Researcher: The surface this antibody Fv covers on its target, a protein adenylyltransferase, combines acidic strand and loop residues with hydrophobic patches on nearby helices.

The target sequence is: MYVIETLRRHGKEIRERFSVRRMGVFGSYARGDQREGSDVDILVEFDKPTFDNFMDLSIYLKDLLGKEVDLVTPNSLSPYIRPMVEKEVVWCG

The starting design is: VH: QVQLVQSGAEVKKPGASVKVSCKASGYTVGRYRIHWVRQAPGQGLEWVGWIKLDSIYTFYAQKFRGRVTMTRDTSISTAYMELSRLRSDDTAVYYCARLLSASHYRALAYWGRGTLVTVSS VL: QAVLTQPPSVSGAPGQRVTISCTGSSSNTEAFALVHWYQQLPGTAPKLLIYGNNKRPSGVPDRFSGSKSGTSASLAITGLQAEDEADYYCQSNDEFLNITVFGGGTQLTVL

Modelled complex:
């Protein structure tokens, strides 16, 4: 609950600082069945997919959420999980 | 302390399958990817793929897609790698390894001792 | 496909400095930004030696250091000791394709 709300609140900063086109939550935090210590699974589409944007966004999100973040791009999704991720993702803007 | 305990050596015929196990302990299990890396005799390290124990997330190196399956049993904190249609050039030590960090430095900080798989006629 | 190239062997005398290179062959400037290094003693599993180009895990002596410039990374060992005789591997990732790649390995001989 708080994860998605927090990401939406910071959406303008995230888009402008890290060249993000859109970003969503999937996995346990999207389904609402997360456990203590669960990573936040985040799907990100960059306008400019640079290593600096990827790494700096990962660090920013860990600090912002106070949780470990597993940041992935669409091309990094394995074919075994891609259809499931695409169905469950909750876009934050 | 982080420990990765692997199953014992296996001897297989060409065409068979092998399933290697890796029992994880000493940390919050499921939070980190478990990588599988093999090393043929006298050769370098070759990445096979990874699995995340507390999820369905897997990824296989292109070379092994169609022959490798990675599974887990969360009740005993164990990852498995199964390789099918074995060939003699699959003879290698198979390591499991855990990342240093869940999100940033995807370096392999913790390693099992390895499982020798020998494929011979 | 991206490849990390290492020299097959290097050597040095005790007390000397040696370097081991790790060079990306891909023109993809967004891949392989972070390079990690492993030491493998004979008959043992690899051990993480350097991560994130230049960071040392706890317990690794400061005579081991790493650096990266462009597509080329380097592991330096100063004050070379007999116990440093081992195989050394670099590793990197393409974070956008979720691919992990190892270099071919370098055999270090202490003369």
């Amino acid at each position: 609950m708080y994860v998605i709300e927090t990401l939406r609140r910071h959406g303008k900063e995230i888009r402008e600082r890290f060249s993000v086109r859109r970003m969503g939550v999937f996995g346990s935090y999207a389904r609402g069945d997360q456990r203590e210590g669960s990573d936040v699974d985040i799907l990100v589409e960059f306008d400019k997919p640079t290593f600096d944007n990827f790494m700096d966004l990962s660090i920013y999100l860990k600090d912002l959420l106070g949780k470990e973040v597993d940041l992935v791009t669409p091309n990094s999704l394995s074919p075994y999980i891609r259809p499931m991720v695409e169905k469950e993702v909750v876009w934050c803007g | 302390q982080v420990q990765l305990v692997q199953s014992g050596a296996e001897v297989k015929k060409p065409g068979a399958s092998v399933k290697v196990s890796c029992k994880a302990s000493g940390y919050t299990v499921g939070r980190y990817r478990i990588h599988w890396v093999r090393q043929a005799p006298g050769q370098g390290l070759e990445w096979v793929g990874w699995i995340k124990l507390d999820s369905i997330y897997t990824f296989y190196a292109q070379k092994f897609r169609g022959r490798v399956t990675m599974t887990r049993d969360t009740s005993i904190s164990t990852a498995y790698m199964e390789l099918s249609r074995l060939r003699s050039d699959d003879t290698a030590v198979y390591y499991c390894a855990r990342l240093l960090s869940a999100s940033h430095y995807r370096a392999l900080a913790y390693w099992g001792r390895g499982t020798l798989v020998t494929v011979s006629s | 496909q991206a490849v990390l190239t290492q020299p097959p062997s290097v050597s040095g005398a005790p007390g000397q400095r040696v370097t081991i290179s790790c060079t990306g062959s891909s023109s993809n400037t967004e891949a392989f930004a972070l390079v990690h290094w492993y030491q493998q003693l004979p008959g043992t599993a690899p051990k993480l030696l350097i991560y994130g180009n230049n960071k040392r895990p706890s317990g690794v002596p400061d005579r081991f250091s790493g650096s990266k410039s462009g597509t080329s990374a380097s592991l330096a060992i100063t004050g070379l000791q007999a116990e440093d005789e081992a195989d050394y591997y670099c590793q990197s990732n393409d974070e956008f394709l979720n691919i992990t790649v190892f270099g071919g390995g370098t055999q270090l001989t202490v003369l």

Modeller: The structures and binding changes are all computed predictions, not measurements. Numbering runs sequentially along each chain. Binder residues carry VH or VL, and all others belong to the target. At the start, VH R33, VH K52 and VH R106 form salt bridges within the target's acidic cluster of D39, D41 and D70, while VL F96 lies against F46, F51 and F54.

Researcher: Does the VH A102S+H104V variant hold on to the target more tightly?

Modeller: Yes, its predicted grip is far tighter, and it becomes the working design. In CDR-H3, VH A102 only grazes D39 and E68, whereas serine hydrogen-bonds to D39, bonds to E68 through its backbone and rests against D70. VH V104 keeps the histidine's packing on M55 and I59 but gives up K62. A small hydroxyl plausibly suits the acidic surface, though neither substitution is tested alone.

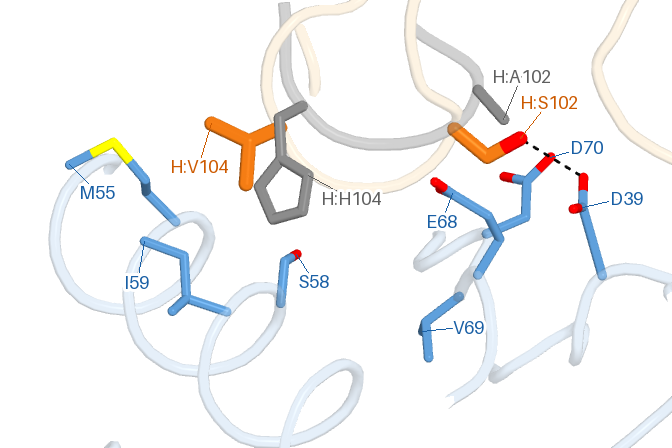
VH A102S+H104V near D39, M55, I59, E68 and D70, with old side chains gray, new ones orange and target residues blue. Throughout, dashed lines are the polar contacts of just the one model drawn; the discussion ignores those that don't recur across predictions.

Researcher: After VH V29L + VL N98F, is the binder better or worse than the working design?

Modeller: It is predicted to bind far worse. VH V29 in CDR-H1 hardly reaches R35, while VL N98 in CDR-L3 sits against S76 and hydrogen-bonds to its backbone. Phenylalanine's side chain cannot make that bond, but the variant has no reliable placement, so the cause stays uncertain.

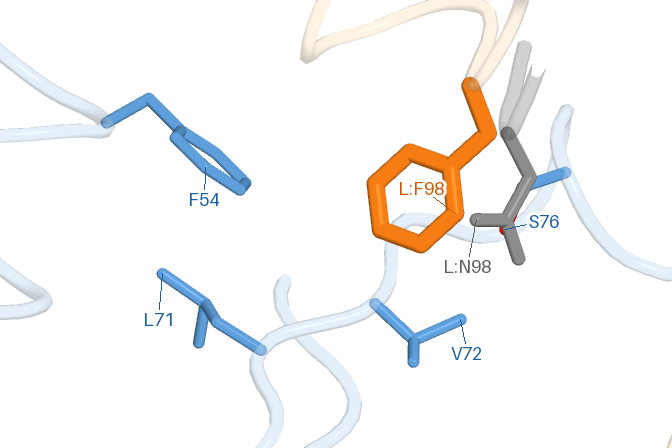
VL N98F with target F54, L71, V72 and S76.

Researcher: How does VH T28Y alter the way the binder recognises the target?

Modeller: Predicted recognition worsens. The CDR-H1 threonine rests on G37, and tyrosine spreads onto R35 and S38 as well. However, VH Y32 loses its backbone bond to D39 and its packing on E68, suggesting that the larger ring disturbs its neighbours.

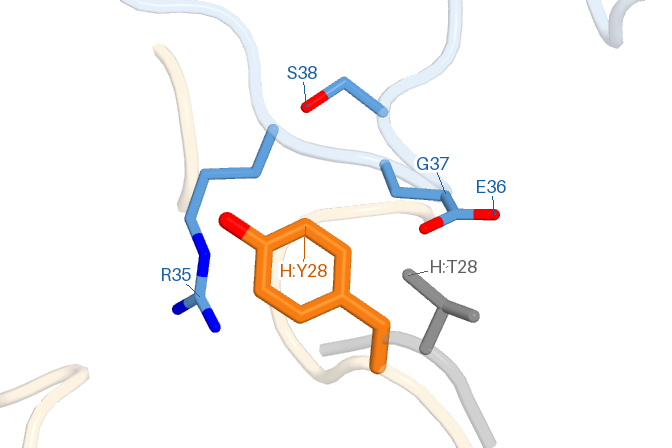
VH T28Y beside target R35, E36, G37 and S38.

Researcher: In which direction does VH R31S push binding?

Modeller: Upward in the prediction, so it joins the working design. This CDR-H1 arginine lies along G37 and S38, bonding to the G37 backbone. Serine keeps S38 and hydrogen-bonds to both the backbone and side chain of D39. A short polar residue seems to fit this target loop more closely.

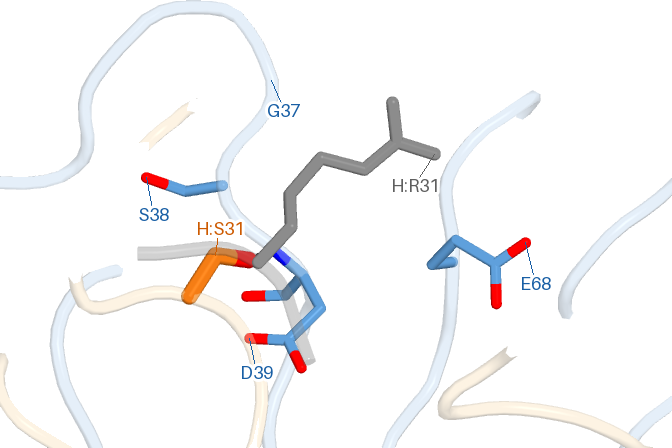
VH R31S with target G37, S38, D39 and E68.

Researcher: Consider VH D54W + VL L34Y. Does it raise, lower or preserve binding?

Modeller: It lowers predicted binding. VH D54 in CDR-H2 makes a backbone hydrogen bond to target R31 and sits near the like charges of D39 and D41; tryptophan leans on R35 instead. In CDR-L1, VL Y34 keeps the leucine's contacts with F51 and M55 and adds a bond to D52, but VH V104 loses M55. Either bulky ring could be responsible.

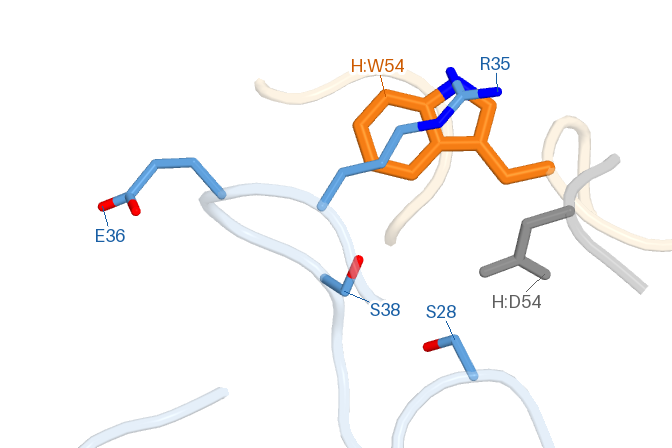
VH D54W with target S28, R35, E36 and S38.

Researcher: Does the VH S101R variant grip the target more tightly?

Modeller: Seemingly not; its modelled grip loosens. The CDR-H3 serine hydrogen-bonds to E68, which arginine merely brushes, and VH S102 loses its hold on D39. A complementary charge apparently cannot replace a short, well-placed hydrogen bond here.

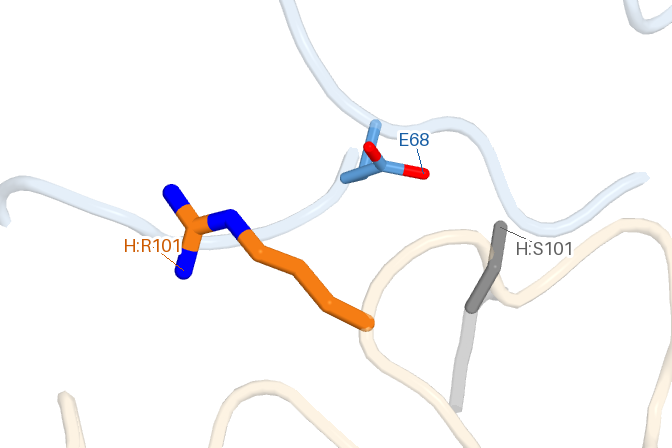
VH S101R beside target E68.

Researcher: Is the binder better or worse than the working design after VH K52R+Y57S?

Modeller: Far worse, by prediction. In CDR-H2, VH K52 forms salt bridges with D39, D41 and D70, while VH Y57 covers F26, I81 and V85 and bonds to E88. Arginine keeps the charge but changes its shape, and serine removes the ring. The variant cannot be placed with confidence, so its contacts offer no explanation.

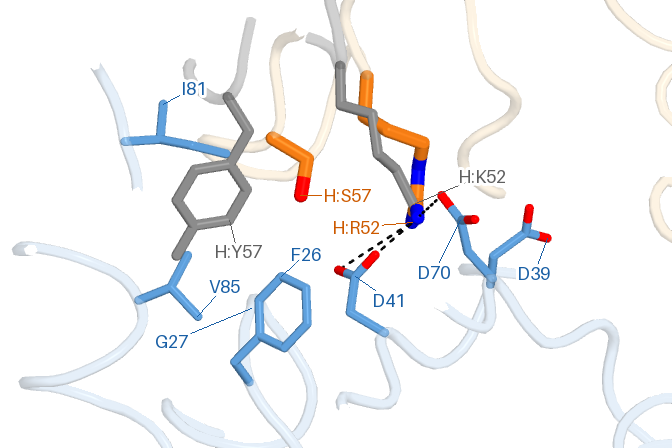
VH K52R+Y57S with target F26, D39, D41, D70, I81 and V85.

Researcher: What does VH T28Y + VL E95Y do to recognition?

Modeller: Computed recognition worsens. VH Y28 gains S38 but loses the threonine's bond to the E36 backbone, and VH S101 loses its bond to E68. In CDR-L3, VL Y95 extends the glutamate's packing from F54 to F51 and M55. VH T28Y is a plausible cause given its earlier trial, but the VL substitution's share is unknown.

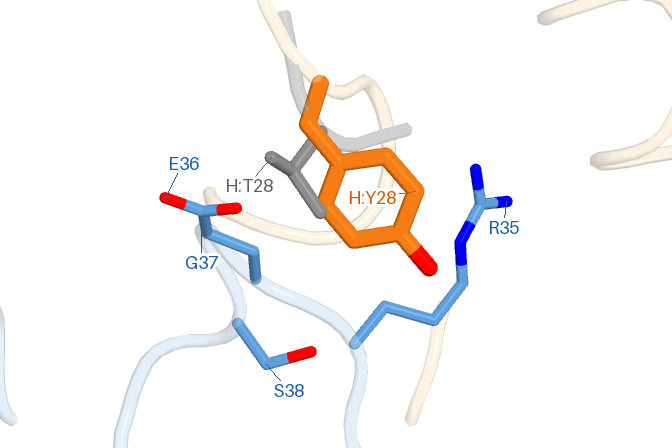
VH T28Y against target R35, E36, G37 and S38.

Researcher: Which way does VH S31R + VL F96T move binding?

Modeller: Steeply downward in the prediction, with no dependable bound arrangement. The VH substitution undoes the favoured serine beside D39. The VL substitution removes a CDR-L3 ring nestled among F46, P49, T50, F54 and T73, a space threonine is probably too small to fill. Both may contribute.

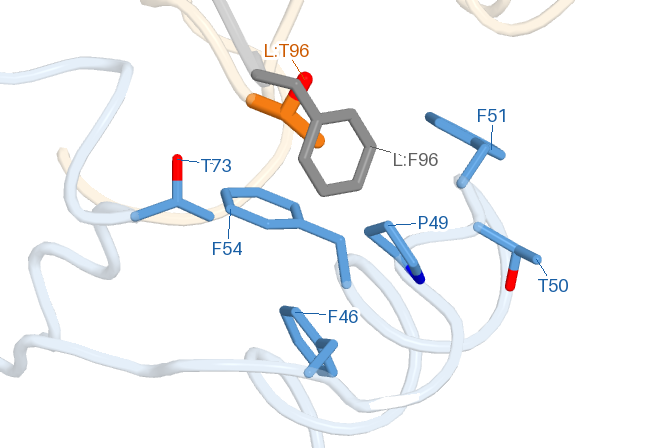
VL F96T with target F46, P49, T50, F51, F54 and T73.

Researcher: Take VH R33I + VL F96H. Is binding raised, lowered or preserved?

Modeller: Predicted binding is greatly lowered. Isoleucine cannot form the CDR-H1 arginine's salt bridge with D70, and histidine is more polar than the phenylalanine lying against F46 and F54. That reasoning is chemical inference, because this variant's position on the target is unresolved.

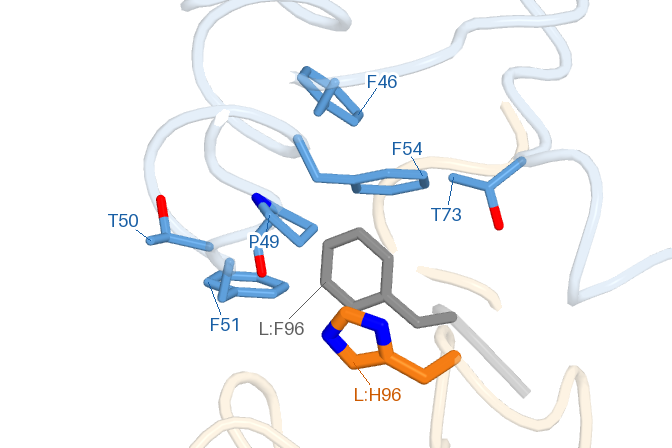
VL F96H, laid onto the earlier design's pose, with target F46, P49, T50, F51, F54 and T73.

Researcher: Does VH R106S + VL E95L give a tighter hold?

Modeller: Seemingly not; the predicted hold is far looser. VH R106 in CDR-H3 pairs with D70 and bonds to the L71 backbone, whereas serine makes no lasting contact. VH S103 also lets go of K62 and E68. VL L95 keeps F54 and adds F51, so the missing arginine looks the likelier cause, though it is not isolated.

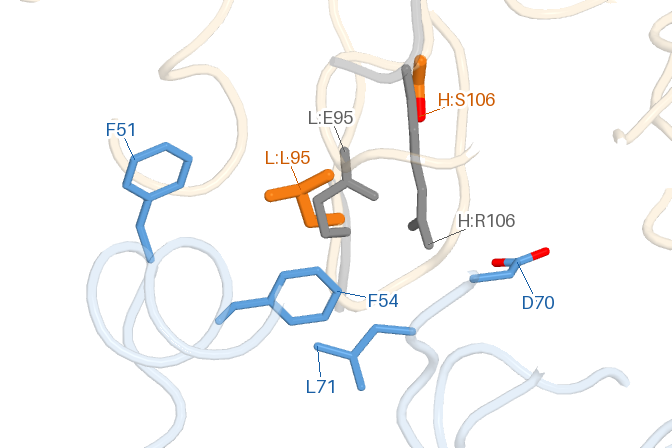
VH R106S + VL E95L with target F51, F54, D70 and L71.

Researcher: After VH D54N+Y57L, does the binder fare better or worse than the working design?

Modeller: It is predicted to bind better, and both substitutions are carried forward. VH N54 keeps the backbone bond to target R31 without placing a negative charge near D39 and D41. VH L57 stays on F26 but gives up the tyrosine's contacts with I81, V85 and E88, while VH I56 picks up V85. Reduced repulsion may help, as may the repacking; this trial cannot separate them.

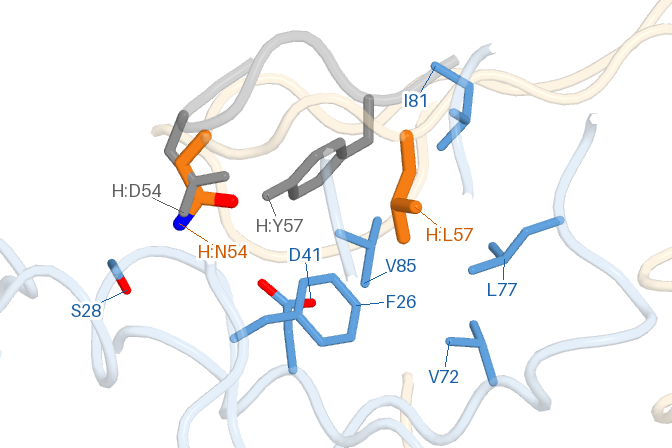
VH D54N+Y57L with target F26, S28, D41, I81 and V85.

Researcher: How does VL E95W+F96V change recognition of the target?

Modeller: Modelled recognition worsens. VL W95 touches F51 and F54, just as the glutamate does. VL V96 only skims T73 and S76, losing the phenylalanine's packing across F46, P49, T50 and F54. That suggests this patch needs size as well as hydrophobicity.

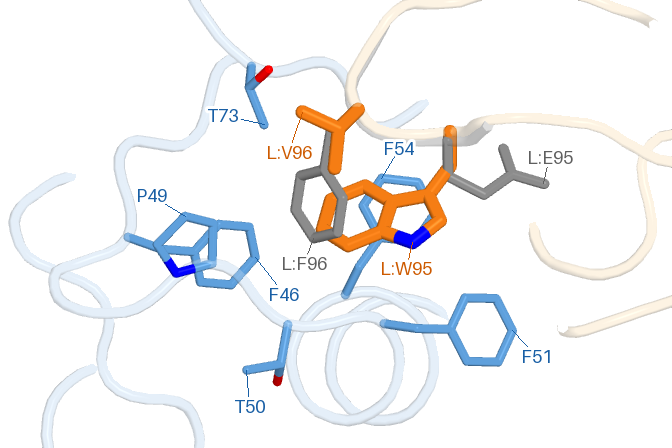
VL E95W+F96V with target F46, P49, T50, F51, F54 and T73.

Researcher: In which direction does VH R33G shift binding?

Modeller: Far downward, as predicted here. Glycine loses the salt bridge to D70 and has no stable contact of its own. Hydrogen bonds from VH T28, VH S31 and VH S101 disappear too. As a lone substitution, it shows that this position matters, probably both for pairing with D70 and for steadying the surrounding loops.

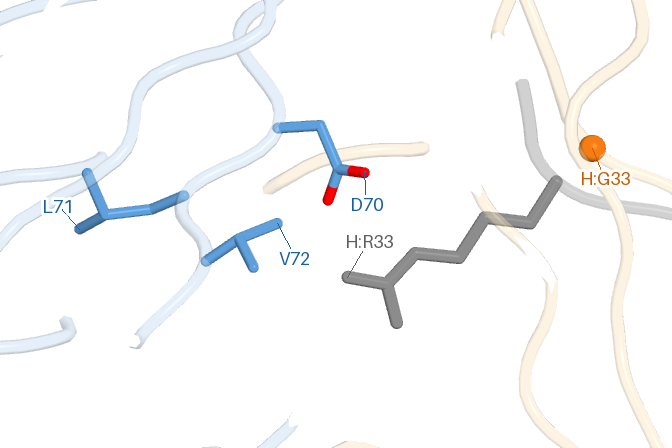
VH R33G with target D70, L71 and V72.

Researcher: Consider VH S103D + VL L34G. Does it raise, lower or preserve binding?

Modeller: It sharply lowers expected binding. VH S103 in CDR-H3 rests on K62 and hydrogen-bonds to E68 and the V69 backbone. Aspartate makes only glancing contact with S58, E68 and V69, perhaps because E68 repels it. Glycine also removes the packing of VL L34 on F51, so either loss could matter.

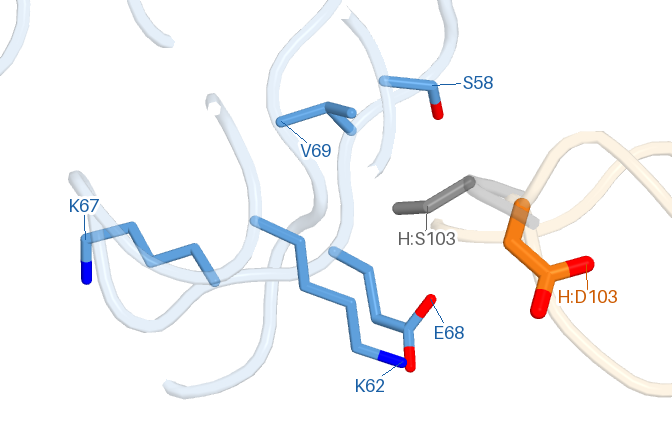
VH S103D with target S58, K62, K67, E68 and V69.

Researcher: Does the VH V104P + VL E95M variant hold on more firmly?

Modeller: Seemingly not; its computed grip loosens. Proline keeps the valine's M55 contact and adds S58, and methionine meets F51 and F54 like the glutamate. But VH S101 and the backbone of VH S103 lose bonds to E68. Proline's rigid backbone may bend CDR-H3 out of its preferred shape.

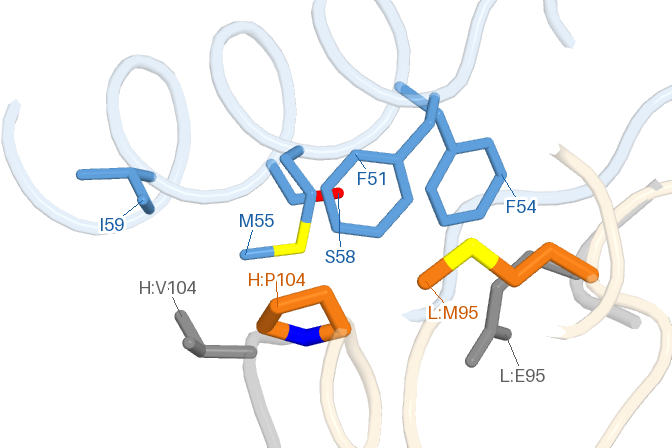
VH V104P + VL E95M with target F51, F54, M55, S58 and I59.

Researcher: Is the binder better or worse after VH Y32R+N54D?

Modeller: Neither; predicted binding is about the same, and the working design stays as it is. In CDR-H1, VH R32 trades the tyrosine's contacts with D39 and E68 for a bond to S38, and VH G30 gains backbone bonds to G37 and D39. VH D54 keeps the bond to target R31 but brings negative charge back near D39 and D41. The effects may cancel, or that charge may cost little.

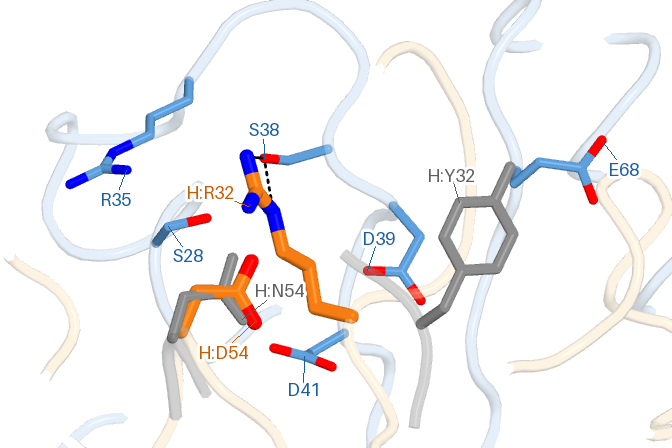
VH Y32R+N54D with target S28, R35, S38, D39, D41 and E68.

Researcher: Which way does VH L57K push binding?

Modeller: Strongly downward in the prediction. Lysine keeps the leucine's contact with F26, reaches I81 and even forms a salt bridge with D41, while VH I56 loses V85 and VL N98 loses its bond to S76. Those contacts do not readily explain so large a drop. Burying a charge among hydrophobic residues may cost more than the bridge returns.

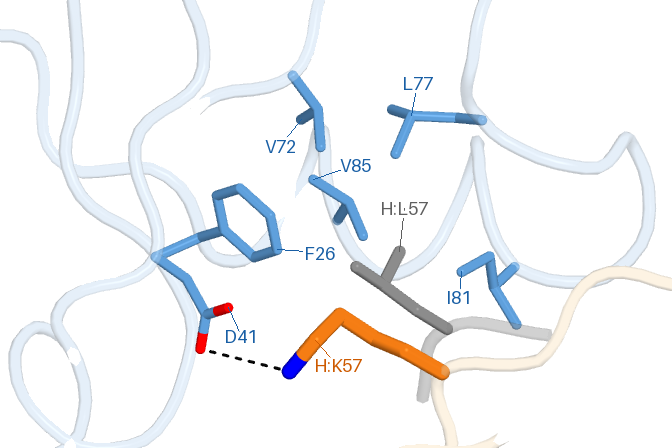
VH L57K with target F26, D41, V72, L77, I81 and V85.

Researcher: Which design ranks highest overall?

Modeller: The one carrying VH R31S+D54N+Y57L+A102S+H104V, with VL unchanged. It is predicted to bind far better than the start, and its modelled interface is confident.

Its sequence is: VH: QVQLVQSGAEVKKPGASVKVSCKASGYTVGSYRIHWVRQAPGQGLEWVGWIKLNSILTFYAQKFRGRVTMTRDTSISTAYMELSRLRSDDTAVYYCARLLSSSVYRALAYWGRGTLVTVSS VL: QAVLTQPPSVSGAPGQRVTISCTGSSSNTEAFALVHWYQQLPGTAPKLLIYGNNKRPSGVPDRFSGSKSGTSASLAITGLQAEDEADYYCQSNDEFLNITVFGGGTQLTVL

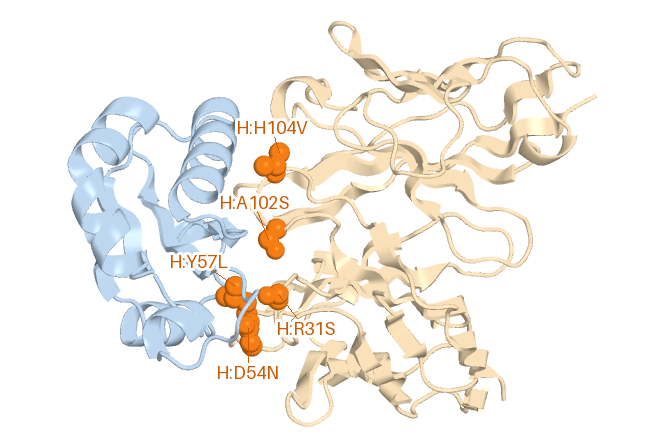
The whole final complex, with the target pale blue, the binder pale orange and side chains that differ from the start as orange spheres.

Researcher: What does this target want from a binder?

Modeller: The predictions favour positive side chains facing the acidic cluster: VH R33 and VH R106 at D70, and VH K52 among D39, D41 and D70. The evidence is most direct for VH R33. Around them, they favour small hydrogen-bonding residues, with serines at VH 31, 101, 102 and 103 meeting D39, E68 and the nearby backbone.

On the hydrophobic patches, they favour the aromatic VL F96 against F46 and F54, VL L34 on F51, VH V104 on M55 and VH L57 on F26, although most of that evidence comes from paired substitutions. Neutral VH N54 appears to suit its acidic surroundings, but its own benefit is unproven.

They argue against tyrosine at VH 28, arginine at VH 31 or 101 and lysine at VH 57, and less directly against aspartate at VH 103, proline at VH 104 and a smaller residue at VL 96. An added contact or salt bridge seems worth little when it disturbs the close hydrogen bonding or puts charge into a hydrophobic patch.